# Mutations in a minibinder against a CDGSH-type zinc-finger protein

The target was a CDGSH-type zinc-finger protein from Actinomycetes, possibly represented by a single domain. Its binding site spanned strands, loops and a short helical segment, mixing nonpolar patches with charged side chains. All structures and binding effects were computed, and none was measured experimentally.

Target sequence: MEQSGAQRPEVTITPCADGPLLVRGAVELRTQDGELIDPGRATIALCRCGRSAIKPFCDGSHKVAGFRAPSGPLRDPLRPEPDSAG

Starting binder, 91 residues: SRLEKKLEKLLNLIDEKDFDDNEEDIIAAGFFLQYIFDSIMEKEDKKETRKYFEERGEFLKEVAEKLKKKYPEIYELYKEVAEEIMKELLQ

In silico complex, binder last:
């Protein structure tokens, strides 16, 4: 029958509002050349603001820089129209 | 070292807690504190490391407030780690 994980993927990546990409679950993080990156932590916060001193990981720079970005996509032509009924 | 043991204990607690997506700053603070500790142990430029630490002071305070409200045992250890880091950076 279905497993409890069938309703939730084994890995999730959440763009946190005005902050990092939060990664939960077992993942491989690799450089562009395919080298494995060990985050050393179970839940990973990846830089989205571009200012972290420890890229690819978040170090709180997004708060210092006043980084603004929504949790959802700004505009994605492949994404179905959001519910505009508000 | 004593700071190393406290930091490892703190980071393990953060990992075990599996915080909500709205508590991502607590997780990010873990990565930041590990970076600062690594910089101290590698004898990086203390003045530059202190500047980075101080620049994230408001970020660390926001995290402290969340921890104090919801996770007081983690908060106490978090505070001890941050205080010891500042002490190391002032030497």
């Amino acid at each position: 029958m279905e497993q409890s994980g069938a309703q939730r993927p084994e890995v999730t990546i959440t763009p946190c509002a005005d902050g990092p990409l939060l990664v939960r679950g077992a993942v491989e993080l690799r450089t562009q050349d395919g080298e494995l990156i060990d985050p050393g932590r179970a839940t990973i916060a990846l830089c989205r603001c571009g200012r972290s001193a420890i890229k690819p990981f978040c170090d709180g720079s997004h708060k210092v820089a006043g980084f603004r970005a929504p949790s959802g996509p700004l505009r994605d032509p492949l994404r179905p129209e959001p519910d505009s009924a508000g | 070292s004593r700071l190393e043991k406290k930091l490892e204990k703190l980071l393990n607690l953060i990992d075990e807690k599996d915080f909500d997506d709205n508590e991502e700053d607590i997780i990010a603070a873990g990565f930041f504190l590990q970076y600062i500790f690594d910089s101290i142990m590698e004898k990086e430029d203390k003045k530059e490391t202190r500047k980075y630490f101080e620049e994230r002071g408001e970020f660390l305070k926001e995290v402290a407030e969340k921890l104090k409200k919801k996770y007081p045992e983690i908060y106490e250890l978090y505070k001890e780690v941050a205080e010891e880091i500042m002490k190391e950076l002032l030497q």

The helical binder met the site through its first three helices and the loop after helix 1. A script chose the mutations, and each mutant was built on and compared with the current lead, initially the starting design.

## 1. p.Phe31Gln

According to the prediction, p.Phe31Gln bound the target better than the starting design. In binder helix 2, Phe31 had rested against target Arg41, Ile44, Ala45 and Phe57. Gln31 still touched Ala45 and Phe57 and added hydrogen bonds to the backbone of Ala45 and Cys58, while binder Ile27 picked up the contact with Ile44. The amide probably satisfied backbone polar groups that a phenyl ring could only cover. This mutant became the current lead.

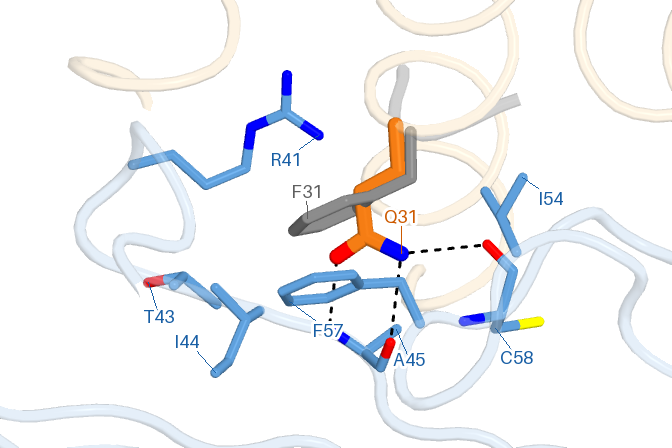
The p.Phe31Gln site, with the old side chain gray, the new one orange and target residues blue, including Ala45, Phe57 and Cys58. The close-ups each come from a single predicted structure, whose polar contacts are dashed; the text counts only contacts that most of the models share.

## 2. p.Arg56His

For p.Arg56His, the predicted consequence for complex formation was negligible. Arg56, in binder helix 3, had formed a salt bridge with target Asp59 and hydrogen bonds to its backbone and to Ser61. His56 lost the salt bridge but hydrogen-bonded to the same residues, suggesting that polar pairing could suffice without a full positive charge. Arg56 was retained.

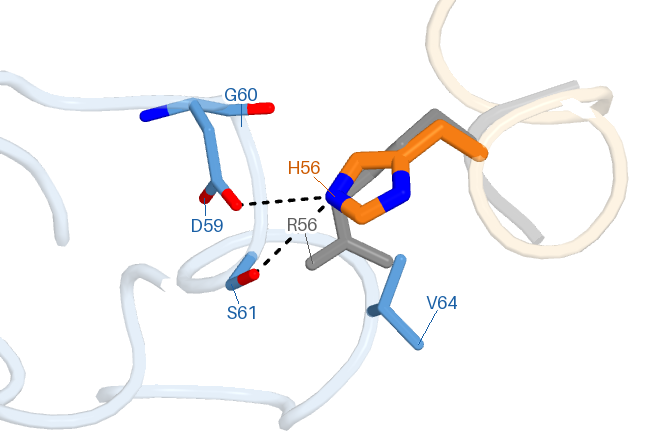
The p.Arg56His site beside target Asp59, Gly60, Ser61 and Val64.

## 3. p.Phe19Tyr

The p.Phe19Tyr mutant showed poorer predicted binding. Either residue at this binder loop position made a backbone hydrogen bond to target Arg24, and the added hydroxyl found no target partner. Nearby, binder Asp21 lost its packing against target Thr14 and Leu22. A shift of the loop may have been responsible, although the contacts did not establish a cause. Phe19 was kept.

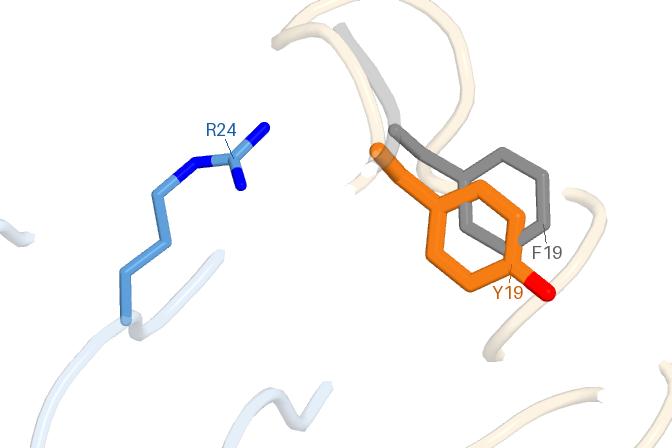
The p.Phe19Tyr site with target Arg24.

## 4. p.Gln34Glu

When p.Gln34Glu was introduced, predicted binding went up. Gln34, in binder helix 2, had only grazed target Arg41, whereas Glu34 formed a salt bridge with it. Binder Asp15 gave up its own bridge to Arg41 and gained a hydrogen bond to the backbone of target Ala42. Because glutamine and glutamate are similar in size, the added charge was the likely source of the gain. This mutant became the current lead.

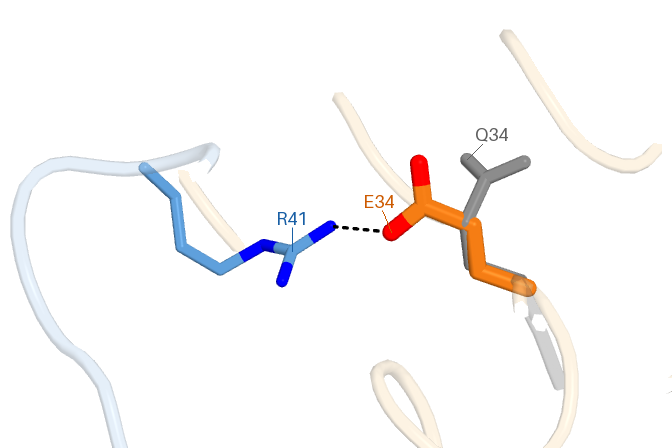
The p.Gln34Glu site with target Arg41.

## 5. p.Phe19Gln + p.Phe59Gly

The outcome of p.Phe19Gln + p.Phe59Gly was no real change in predicted binding. The binder loop lost its backbone hydrogen bond to target Arg24, and helix 3 lost the ring that had lain against target Gly60 and Lys63. Binder Asp21 and Phe32 also lost packing.

Elsewhere, binder Asn12 hydrogen-bonded to target Arg41, Asp15 exchanged its Ala42 bond for a salt bridge with Arg41, and Asp18 hydrogen-bonded to target Thr43. These gains may have offset the losses. Neither mutation was adopted.

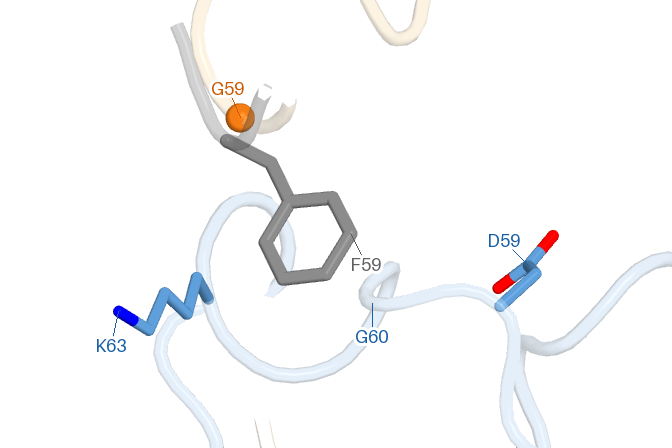
The p.Phe59Gly site beside target Asp59, Gly60 and Lys63.

## 6. p.Asp18Glu

According to the prediction, p.Asp18Glu bound about as well as the current lead. The longer side chain kept the negative charge in the binder loop but lost the salt bridge to target Arg24, and binder Ile27 lost contact with target Ala45. The bridge apparently contributed little, perhaps because binder Asp21 also paired with Arg24. Asp18 stayed.

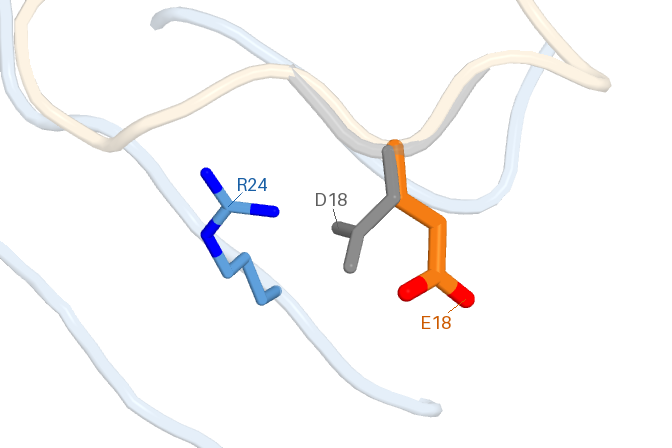
The p.Asp18Glu site with target Arg24.

## 7. p.Glu24Ala + p.Gly30Met

For p.Glu24Ala + p.Gly30Met, the computed effect on complex formation was a gain. Both positions lay in binder helix 2. Glu24 had sat against target Cys16, Pro20 and Leu22, and Ala24 kept the Cys16 and Leu22 contacts. Position 30 made no lasting target contact before or after. Binder Asp25 gained a hydrogen bond to target His62, and Asp15 traded its Ala42 bond and its packing against Arg41 for a salt bridge with that arginine.

Removing a carboxylate from a nonpolar patch may have helped, as may replacing glycine with a better helix former, but the effects were not separated. Both mutations entered the current lead.

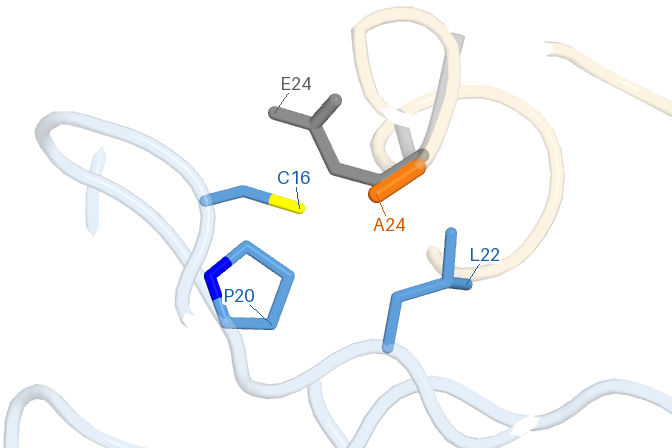
The p.Glu24Ala site against target Cys16, Pro20 and Leu22.

## 8. p.Met86Lys

The p.Met86Lys mutant showed essentially unchanged predicted binding. Neither methionine nor lysine at this position in binder helix 4 engaged the target, consistent with the added charge having little effect. Met86 was retained.

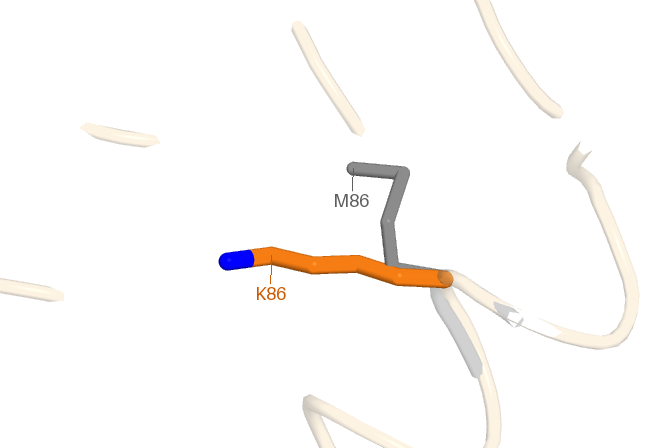
The p.Met86Lys site, with no target residue close enough to be drawn.

## 9. p.Asp21Pro + p.Phe37Leu

With p.Asp21Pro + p.Phe37Leu in place, predicted binding stayed about level. In the binder loop, Pro21 preserved the packing against target Thr14 and Leu22 but could not form the salt bridge to Arg24. Position 37, in helix 2, stayed clear of the target with either side chain. The bridge therefore appeared dispensable in this combination. The current lead was unchanged.

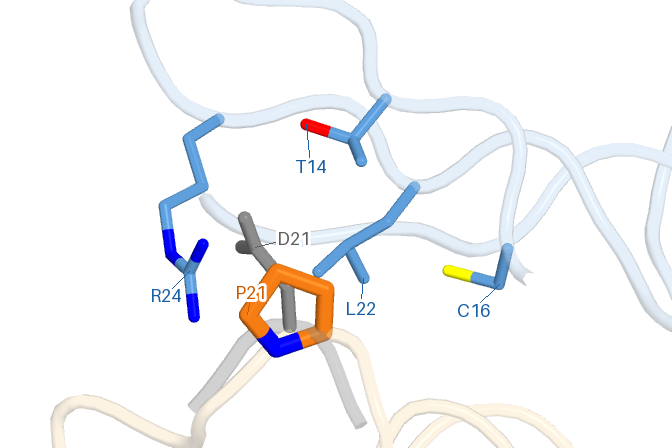
The p.Asp21Pro site beside target Thr14, Cys16, Leu22 and Arg24.

## 10. p.Asp21Val + p.Phe32Tyr

The outcome of p.Asp21Val + p.Phe32Tyr was a large loss of predicted binding. Binder Val21, like proline, touched target Thr14 and Leu22 without bridging to Arg24. In helix 2, Tyr32 lay against target Asp59 as Phe32 had. Since the proline mutant had tolerated losing the same bridge, the contacts did not explain the drop. A branched residue in the loop or a poorly accommodated hydroxyl was a possible cause. Both mutations were discarded.

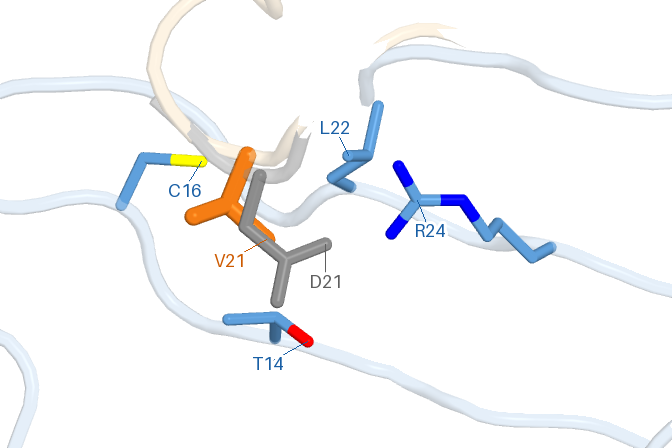
The p.Asp21Val site beside target Thr14, Cys16, Leu22 and Arg24.

## 11. p.Asp18Glu

Tested again, now with Ala24 and Met30 present, p.Asp18Glu was predicted to bind much like the current lead. The binder's loop residue once more lost its salt bridge to target Arg24, supporting the inference that this pair mattered little. Asp18 was kept.

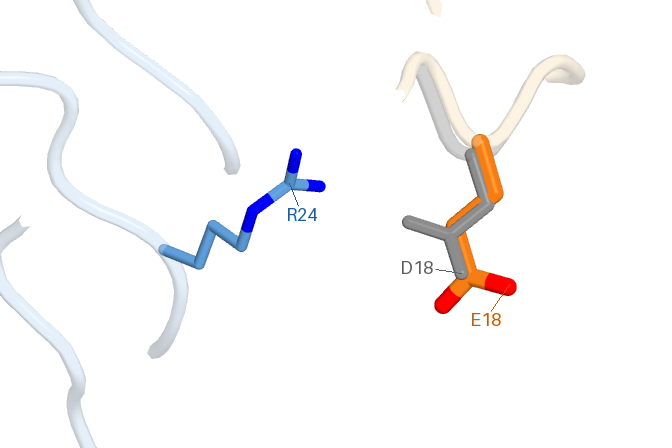
The p.Asp18Glu site and target Arg24.

## 12. p.Glu34Gln + p.Tyr35Leu

For p.Glu34Gln + p.Tyr35Leu, the predicted consequence for complex formation was a large loss. Returning binder position 34 to glutamine removed its salt bridge with target Arg41. Next to it in helix 2, Leu35 still touched target Ile54, though with a smaller side chain than tyrosine. The earlier gain from Glu34 alone implicated the lost bridge, but Leu35 may have added to the damage. The pair was not carried forward.

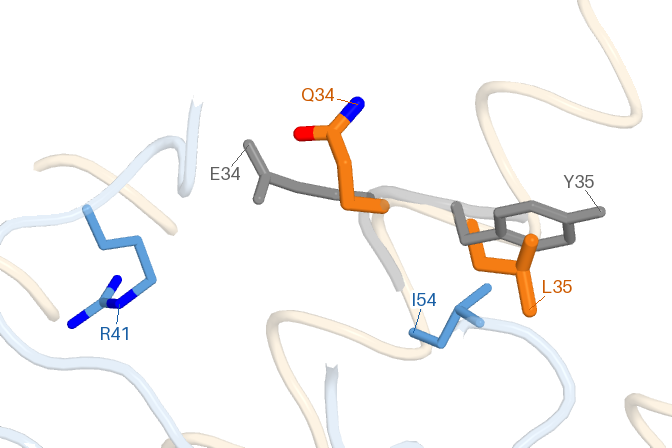
The p.Glu34Gln + p.Tyr35Leu sites with target Arg41 and Ile54.

## 13. p.Ala24Ser + p.Glu62Ser

The p.Ala24Ser + p.Glu62Ser mutant showed weaker predicted binding. Binder Ser24 touched target Pro20 and Leu22 instead of Cys16 and Leu22, bringing a hydroxyl to this nonpolar patch. In helix 3, Ser62 lost the salt bridge to target Lys63, and binder Lys66 now lay close to that like charge. Either the added polarity or the electrostatic repulsion could have contributed. Ala24 and Glu62 were retained.

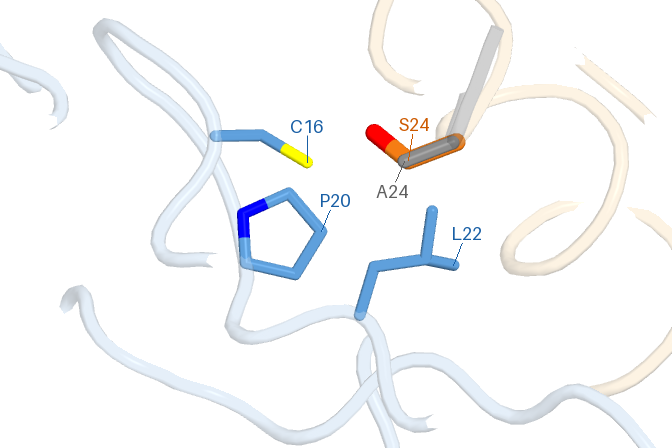
The p.Ala24Ser site against target Cys16, Pro20 and Leu22.

## 14. p.Asp21Glu + p.Arg56Phe

When p.Asp21Glu + p.Arg56Phe was made, predicted binding went down. Binder Glu21 kept the loop's packing but lost the bridge to target Arg24. Phe56 replaced the polar bonds to target Asp59 and Ser61 with packing against those residues, Gly60 and Val64. Binder Asp25 also lost its bonds to target His62 and Lys63, and binder Tyr52 its packing against Asp59.

Histidine had preserved hydrogen bonding at position 56 without penalty, so the loss of this polar network was a plausible cause, though it was not isolated. The current lead stood.

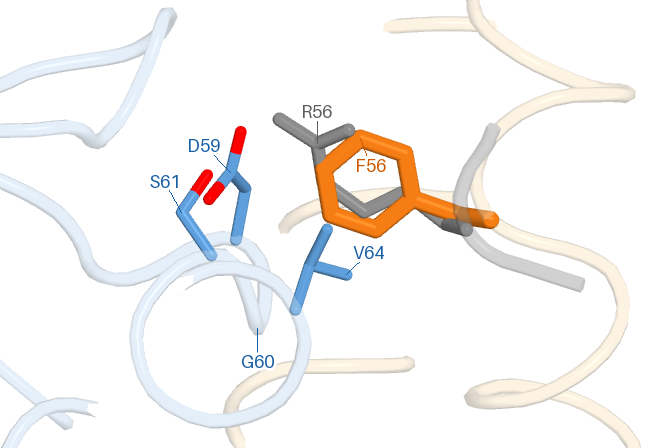
The p.Arg56Phe site beside target Asp59, Gly60, Ser61 and Val64.

## 15. p.Ile36Val

The outcome of p.Ile36Val was no appreciable change in predicted binding. Although it belonged to binder helix 2, this position had no persistent target contact with either residue, and losing a methylene group appeared to be tolerated. Ile36 stayed.

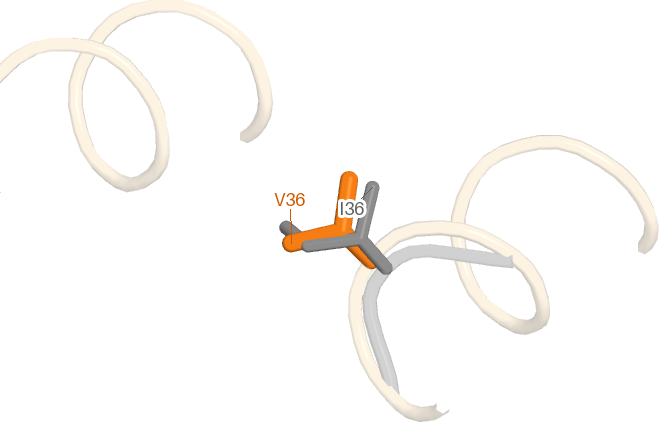
The p.Ile36Val site, with no target residue near enough to be shown.

## 16. p.Asp25Asn + p.Phe59Ala

According to the prediction, p.Asp25Asn + p.Phe59Ala bound worse than the current lead. In binder helix 2, neutral Asn25 kept the hydrogen bond to target His62 but lost the salt bridge to Lys63. Binder Ala59 only brushed target Gly60 and no longer reached Lys63. An earlier mutant with glycine at position 59 had held level, so the lost charge, or the combined withdrawal from Lys63, seemed likelier than the missing ring alone. Neither mutation was kept.

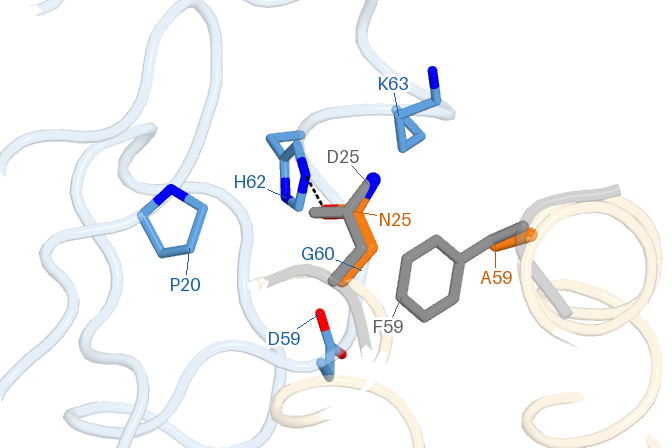
The p.Asp25Asn + p.Phe59Ala sites with target Gly60, His62 and Lys63.

## 17. p.Asp21Ser

For p.Asp21Ser, the computed effect on complex formation was negligible. Binder Ser21 made only glancing contact with target Thr14, Cys16, Leu22 and Arg24. This single mutation indicated that neither the salt bridge nor close packing at this loop position was essential, so the lost bridge alone was unlikely to explain the valine and glutamate mutants. Asp21 was retained.

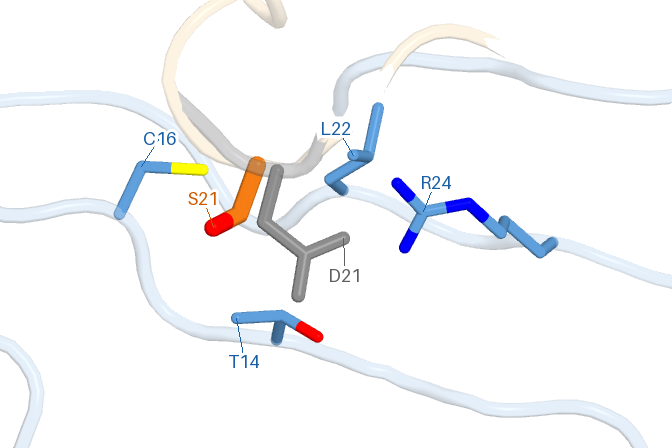
The p.Asp21Ser site beside target Thr14, Cys16, Leu22 and Arg24.

## 18. p.Asp15Leu + p.Phe59Arg

The p.Asp15Leu + p.Phe59Arg mutant showed much poorer predicted binding. In binder helix 1, Leu15 replaced the salt bridge to target Arg41 with packing and a backbone-to-backbone hydrogen bond with Ala42. Binder Arg59 lay against target Lys63 and Val64. Binder Glu62 lost its bridge to Lys63, Asp25 lost its bond to His62, and Ala24 shifted from target Leu22 to Pro20.

The pair removed a negative charge near one target cation and added a positive charge near another. Both changes were plausibly unfavorable, but their shares were unresolved. Both were discarded.

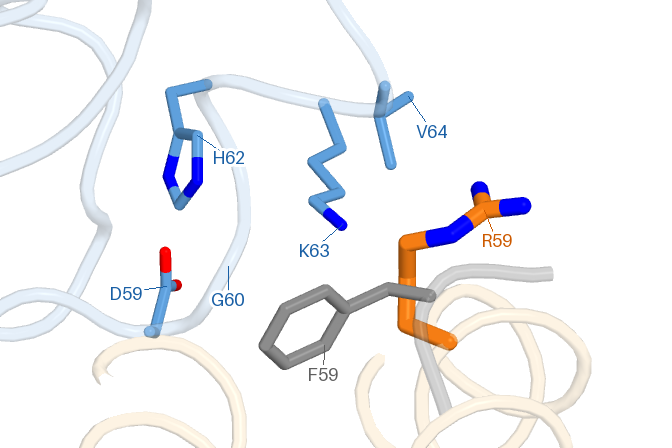
The p.Phe59Arg site beside target Gly60, His62, Lys63 and Val64.

## The final design

The best design carried p.Glu24Ala + p.Gly30Met + p.Phe31Gln + p.Gln34Glu, all in helix 2. It was predicted to bind far better than the starting design, and its interface was modelled with confidence.

Final sequence: SRLEKKLEKLLNLIDEKDFDDNEADIIAAMQFLEYIFDSIMEKEDKKETRKYFEERGEFLKEVAEKLKKKYPEIYELYKEVAEEIMKELLQ

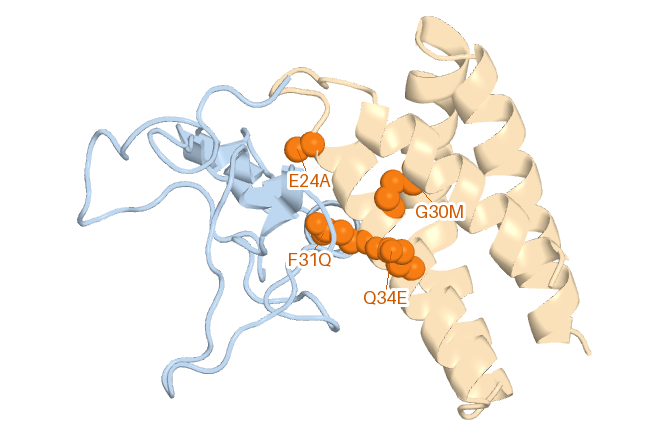
The final complex, with the target pale blue, the binder pale orange and side chains that differ from the start as orange spheres.

## What the predictions favored at this target

The clearest preferences lay in binder helix 2. The predictions favored glutamine at position 31, hydrogen-bonding to the backbone of target Ala45 and Cys58, and glutamate at 34, pairing with target Arg41. Small, nonpolar Ala24 against target Cys16 and Leu22 was favored together with Met30. Binder Ile27, Ala28, Phe32 and Tyr35 supplied the surrounding packing.

Evidence from paired mutations supported keeping acids at binder position 15, facing target Arg41, and at 25 and 62, facing target Lys63. It also supported a hydrogen-bonding side chain at binder position 56, facing target Asp59 and Ser61. The individual salt bridges to target Arg24 appeared dispensable, and binder positions 36 and 86 tolerated the substitutions tried.

The predictions disfavored tyrosine at binder position 19. They also disfavored combinations that removed acids near target Arg41 or Lys63, placed a cation beside Lys63, put phenylalanine at binder position 56, or joined Val21 with Tyr32.